Interviewer: The target is a DUF2867 domain-containing protein from Alphaproteobacteria: MDRPSLNEALSASRWTSVDFPSHSEIHADFVSRASLVESYRFELPVADMTVTDIFLGIFGGKPGWMKAAIILRNIAVKPFGIETPLVADVLSNARRTTYRVGETIWAWPIFTLTGDELVAGRDNKHLDFRVSVLKSVENGGQFATVSTVCVTHNRAGEIYLKTILPIHKHGIRFLISRALSGYVHPTIPR

The starting design is a 65-residue minibinder: SFFAVLLRLYRRLMPVLRRAERTGPRGFSRRERRLVRLARAVEAALAQDDDENSPAAIIRRRYGL

The predicted pose of the binder on its target:
Amino acid sequence: MDRPSLNEALSASRWTSVDFPSHSEIHADFVSRASLVESYRFELPVADMTVTDIFLGIFGGKPGWMKAAIILRNIAVKPFGIETPLVADVLSNARRTTYRVGETIWAWPIFTLTGDELVAGRDNKHLDFRVSVLKSVENGGQFATVSTVCVTHNRAGEIYLKTILPIHKHGIRFLISRALSGYVHPTIPR
Amino acid sequence: SFFAVLLRLYRRLMPVLRRAERTGPRGFSRRERRLVRLARAVEAALAQDDDENSPAAIIRRRYGL
Repeated sequence: MDRPSLNEALSASRWTSVDFPSHSEIHADFVSRASLVESYRFELPVADMTVTDIFLGIFGGKPGWMKAAIILRNIAVKPFGIETPLVADVLSNARRTTYRVGETIWAWPIFTLTGDELVAGRDNKHLDFRVSVLKSVENGGQFATVSTVCVTHNRAGEIYLKTILPIHKHGIRFLISRALSGYVHPTIPR
Repeated sequence: SFFAVLLRLYRRLMPVLRRAERTGPRGFSRRERRLVRLARAVEAALAQDDDENSPAAIIRRRYGL
């Protein structure tokens, strides 16, 4: 089989759902207070990928429909005082490949950037969230774990999170699966 | 559902944009002009294809993926 269908690619997923990695730079206290903790682990297709490159390979090319949904979401949540990225930042296709703590990668400020982990996210009055890409070595193989952690601060934040959770879960899994599909069947059109 | 809310919001934005395209924005309120800008942003997002030069595509090429 030269190229699997989308269903076959998803069935043969190279990622697994795992527990949150305890050695992450996201503090255990933050994680213990979280209403959402999701972690997905996969083997790196190339051992020398930087955490920034892994992050960009997953999040750096959202489809247009996903960007439109983000803009509409921002309009819907504005009356509740949830801070949202600027529309220009959502539409941006920045080409940067080097970043520092405090700068924004895609739409999120970077909290941590080491050789082993990138943590980005945003705090607001209803919820704080973090997205982490953590590299690890197991049995001589190199792996990445992509985590999403969200702490809610009030009932509005909890209701919002529960409302978007199915879309968020499918969106993250879609982006990871798309990033990995080229490795399994590397057919890059000219 | 939240998806239904987003679709309903989309359906309310687009007529305002179409009117601005037909007649120009003369006579629009500050609120209506804001809605036109947001509607244009949604259309701009929907018109974006998967970009061969997106950061994700650049990374895939860098590593031969």

Where do they meet?

Designer: The binder's three helices cover a mostly helical target surface, including a hydrophobic stretch around Leu72 and the charged Asp53, Lys67 and Arg95. Every structure and binding effect here is computed, not measured.

Interviewer: The first step pairs Ile58Glu with Ile59Val in the binder's third helix. Ile58 rests on target Arg95, and Ile59 on target Asp53 and Leu56.

Designer: Predicted affinity rises, so this becomes the baseline. Glu58 still meets Arg95, while Val59 touches target Asp53 and Gly57. An acid may suit the arginine, and valine may let the helix settle closer, but their contributions cannot be separated.

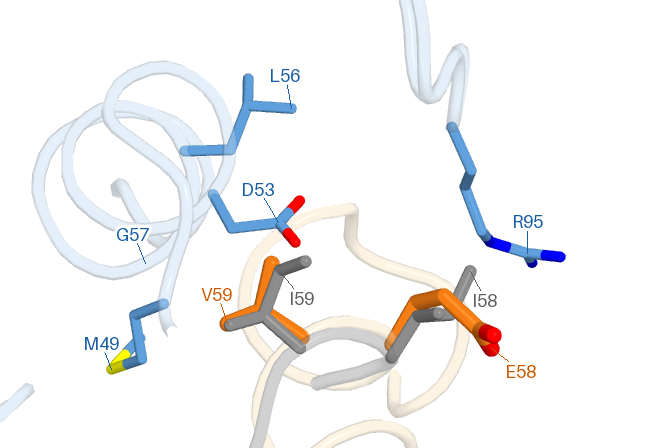
Ile58Glu and Ile59Val near target Asp53, Leu56, Gly57 and Arg95, with old side chains gray, new ones orange and target residues blue. Throughout, dashed lines are the polar contacts of just the one model drawn; the text counts only contacts that most of the models share.

Interviewer: What about Ala41Trp in the second helix? The alanine only grazes target Ile71, Val87 and Leu91.

Designer: It comes out behind in the prediction and is dropped. Trp41 lies against Ile71 and Val87, but binder Val42 loses Ile71, so the ring may displace existing packing.

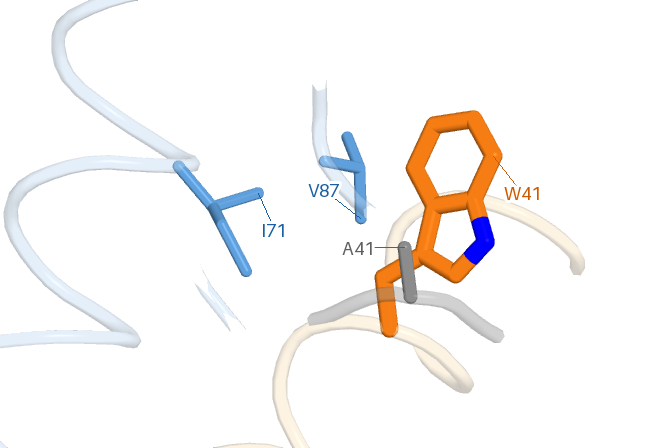
Ala41Trp with target Ile71 and Val87.

Interviewer: And Phe3Asn, in the first helix, where the phenylalanine touches target Ile167?

Designer: That is predicted to be strongly deleterious. No reliable bound arrangement emerges, so there are no new contacts to read. A small polar amide is presumably a poor substitute for a hydrophobic ring here.

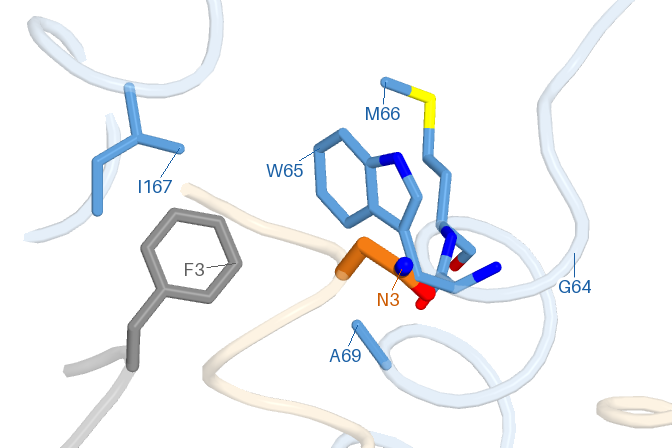
Phe3Asn laid onto the earlier design's pose, near target Trp65, Ala69 and Ile167.

Interviewer: Ala45, in the second helix, sits against target Lys67 and Ala68. What does Ala45Gly do?

Designer: Predicted affinity falls, and alanine stays. Glycine hardly reaches either residue. Losing the methyl group probably loosens a close fit, and glycine also tends to destabilize helices.

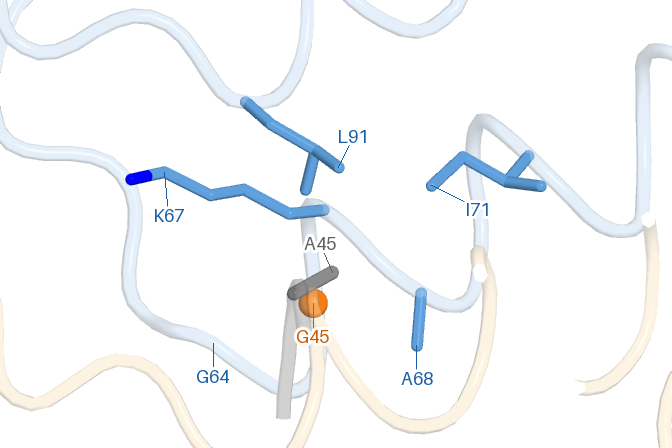
Ala45Gly with target Gly64, Lys67, Ala68 and Leu91.

Interviewer: Next is Ala56Thr in the third helix. Ala56 contacts target Gly57 and shares a backbone hydrogen bond with target Gly60.

Designer: It is predicted to be neutral and is not kept. Thr56 hydrogen-bonds to the target backbone at Leu56, Gly60 and Gly61, but binder Tyr63 loses its bond to target Thr50. Gains and losses may cancel.

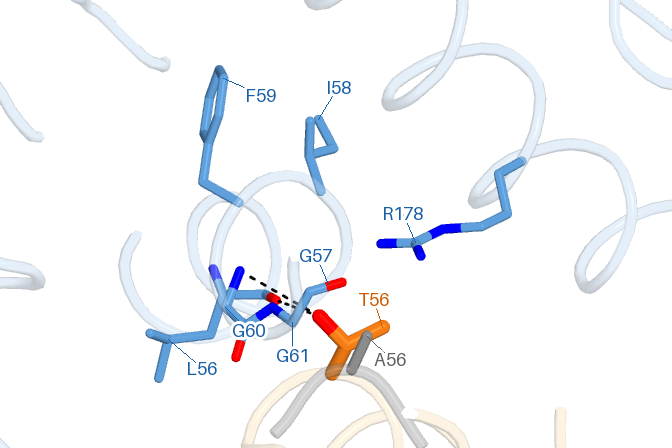
Ala56Thr with target Leu56, Gly57, Gly60 and Gly61.

Interviewer: In the first helix, Tyr10 leans on target Leu72. How does Tyr10Ile fare?

Designer: The variant is predicted to bind far more weakly. Ile10 has no consistent target contact, binder Phe2 and Leu6 lose target Arg73, and Phe3 loses target Ile167. The large ring may help seat the whole helix.

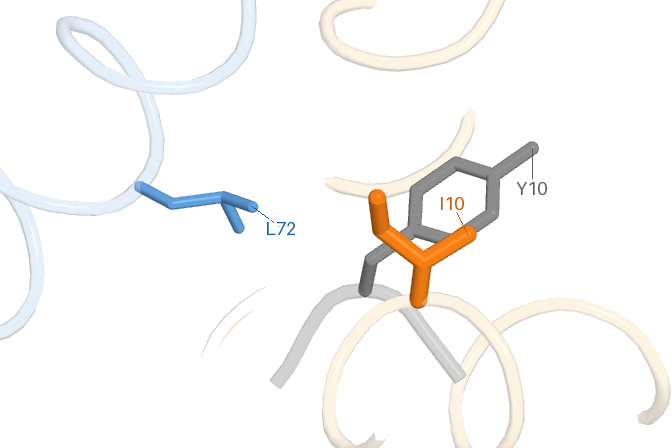
Tyr10Ile with target Leu72.

Interviewer: Now Ala44Asp and Ala45Val together, in the second helix. Ala44 just brushes target Leu91, and Ala45 touches target Lys67 and Ala68.

Designer: The pair is computed to be highly unfavorable, and yields no dependable model of the complex. Valine might crowd a tight spot, or aspartate might sit poorly beside leucine. Neither can be blamed individually.

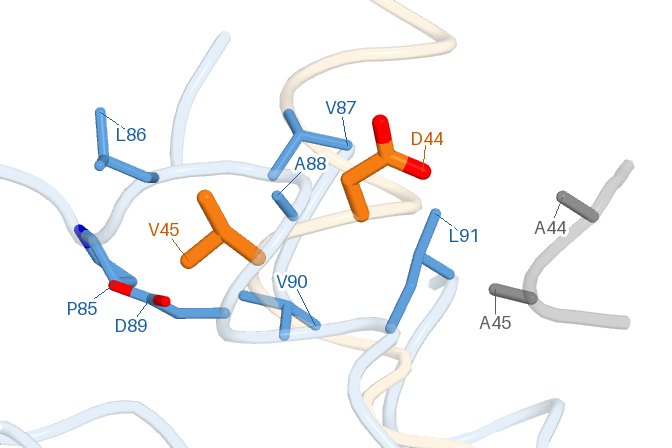
Ala44Asp and Ala45Val laid onto the earlier design's pose, near target Val87, Asp89 and Leu91.

Interviewer: What of Leu38Gln, in the same helix? The leucine lies against target Ile75.

Designer: It comes out ahead in the prediction and joins the baseline. Gln38 keeps the Ile75 contact, binder Ala41 now meets target Val87, and binder Arg61 is no longer close to the like-charged target Arg95. Glutamine may suit a partly exposed position, though the contacts give no clear explanation.

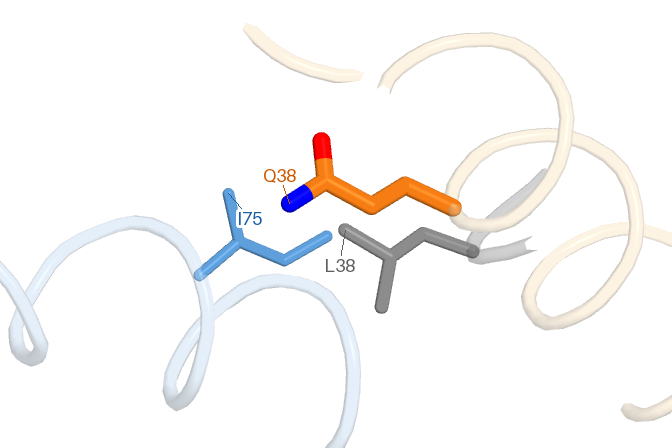
Leu38Gln with target Ile75.

Interviewer: On that baseline, what does Ala41Trp do? The alanine now contacts target Ile71 and Val87.

Designer: This time it is predicted to be beneficial, and it is carried forward. Trp41 covers the same two residues, although binder Leu6 loses target Ala69 and Leu9 loses target Ala76. The only sequence difference from the earlier attempt is Gln38, about a helical turn away, which may accommodate the ring better than leucine does.

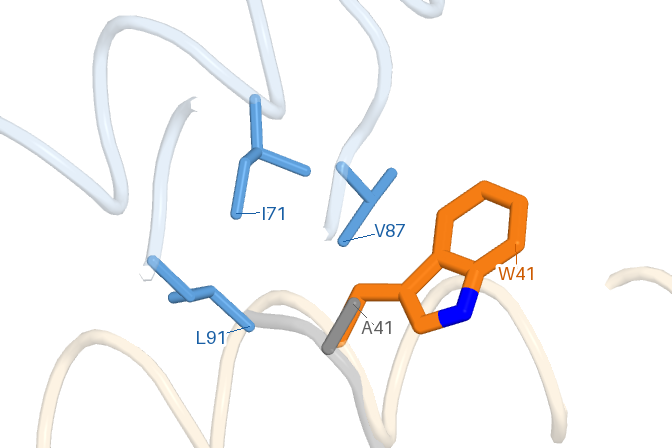
Ala41Trp with target Ile71, Val87 and Leu91.

Interviewer: What happens with Tyr10Ala, at the position facing target Leu72?

Designer: Predicted affinity falls sharply. Ala10 still touches Leu72, so contact alone seems insufficient. A methyl group probably fills too little of the ring's space.

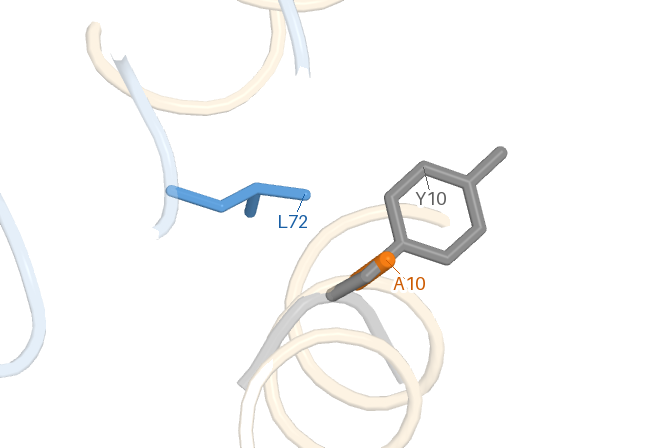
Tyr10Ala with target Leu72.

Interviewer: Further along the first helix, Leu13 makes only glancing contact with target Leu72 and Ile75. And Leu13Asp?

Designer: It comes out far behind in the prediction. Asp13 finds no stable partner on the target, binder Leu9 loses both Leu72 and Ile75, and Leu6 loses target Arg73. A charge beside this hydrophobic patch likely disturbs the packing, or the helix itself.

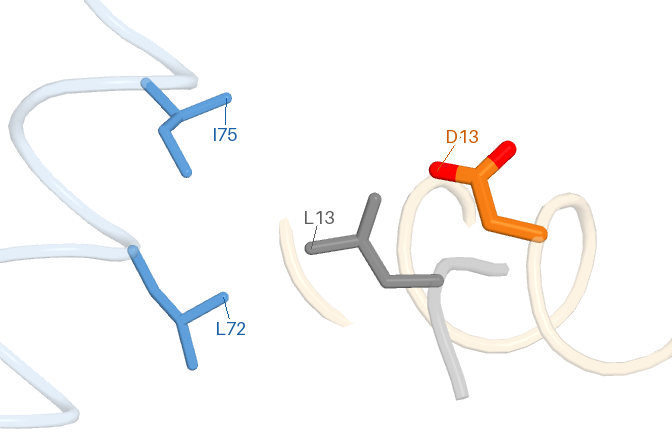
Leu13Asp with target Leu72 and Ile75.

Interviewer: How about Gly64Asn, in the binder's tail? That glycine has no lasting target contact.

Designer: Predicted affinity is essentially unchanged, and glycine stays. Asn64 does not engage the target either, which probably explains the indifference.

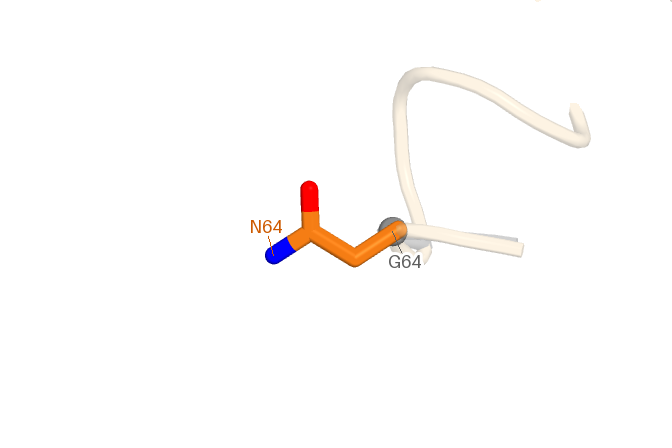
Gly64Asn, with no target residue close enough to be drawn.

Interviewer: Gln48, in a binder loop, hydrogen-bonds to target Lys67 and the backbone of target Leu91, and also rests against Leu91. What does Gln48Glu do?

Designer: It is computed to be unfavorable. Glu48 trades those contacts for a hydrogen bond to target Asn93. An acid near lysine looks attractive, but glutamine can both donate and accept hydrogen bonds, and the lost donor may be what matters.

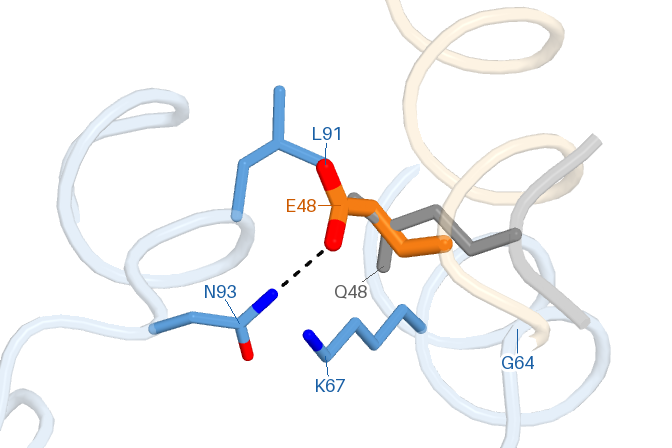
Gln48Glu with target Lys67, Leu91 and Asn93.

Interviewer: And Tyr10Asn, replacing the ring against target Leu72 with an amide?

Designer: That design is predicted to bind much more weakly, even though Asn10 still reaches Leu72. With isoleucine, alanine and asparagine all far behind tyrosine, aromatic size and shape look like the missing ingredient.

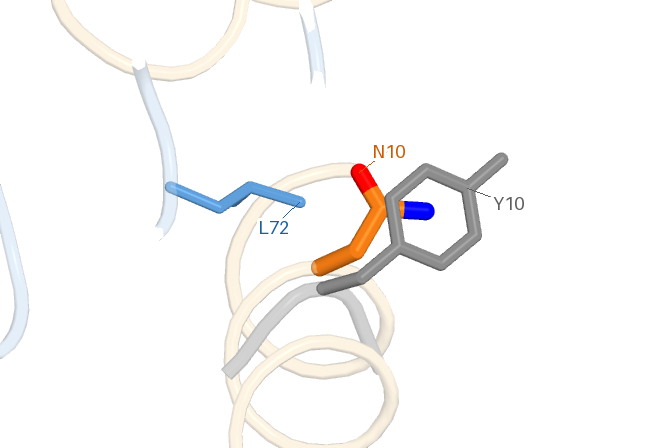
Tyr10Asn with target Leu72.

Interviewer: What about Ser54Lys, just before the third helix? The serine skims target Gly60, Asn93 and Arg95.

Designer: The replacement is predicted to be neutral and is left out. Lys54 only grazes Arg95. Binder Ala56 loses target Gly57 and Gly60, while binder Asn53 gains a hydrogen bond to the Gly57 backbone, so the local changes may balance.

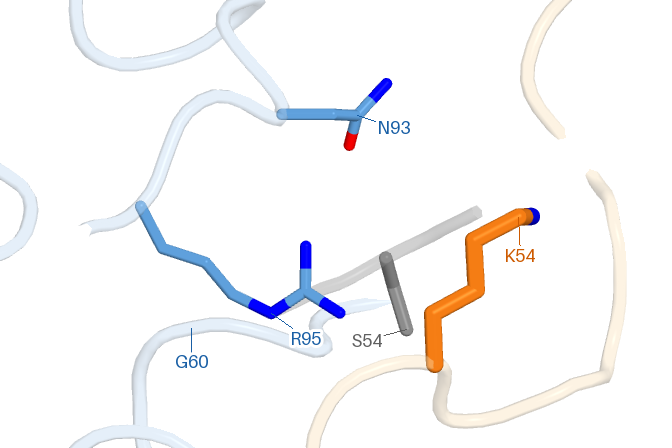
Ser54Lys with target Gly60, Asn93 and Arg95.

Interviewer: Which design is best overall?

Designer: The one carrying Leu38Gln, Ala41Trp, Ile58Glu and Ile59Val. It comes out far ahead of the start in the prediction, with a confidently modelled interface: SFFAVLLRLYRRLMPVLRRAERTGPRGFSRRERRLVRQARWVEAALAQDDDENSPAAEVRRRYGL

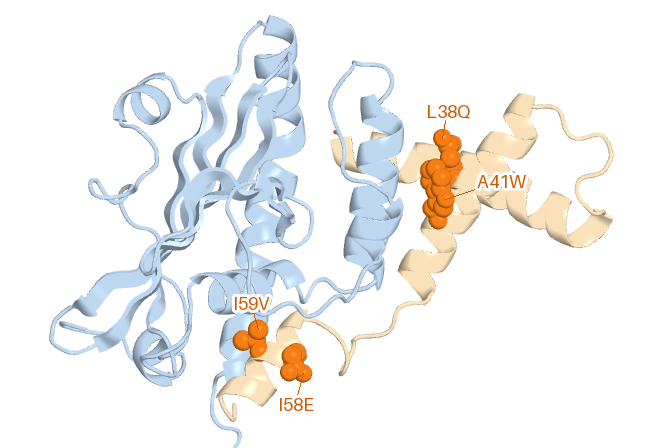
The whole final complex, with the target pale blue, the binder pale orange and side chains that differ from the start as orange spheres.

Interviewer: So what does this target want from a binder?

Designer: The predictions favor a hydrophobic first helix, with Phe2, Leu6, Leu9 and the aromatic Tyr10 along target Leu72, Arg73, Ile75 and Ile167, and with Phe3 and Leu13 retained. In the second helix, they favor alanine at 45, against target Lys67 and Ala68, and tryptophan at 41, over target Ile71 and Val87, provided Gln38 accompanies it. Binder position 48 prefers a neutral amide between target Lys67 and Leu91.

In the third helix, Glu58 and Val59 are favored as a pair. Binder Arg62 makes a salt bridge and Tyr63 a hydrogen bond to target Asp53, though neither is tested by replacement. Binder positions 54, 56 and 64 tolerate the changes tried.

The predictions argue against smaller side chains at binder position 10, asparagine at 3, acids at 13 or 48, glycine at 45, and Asp44 combined with Val45.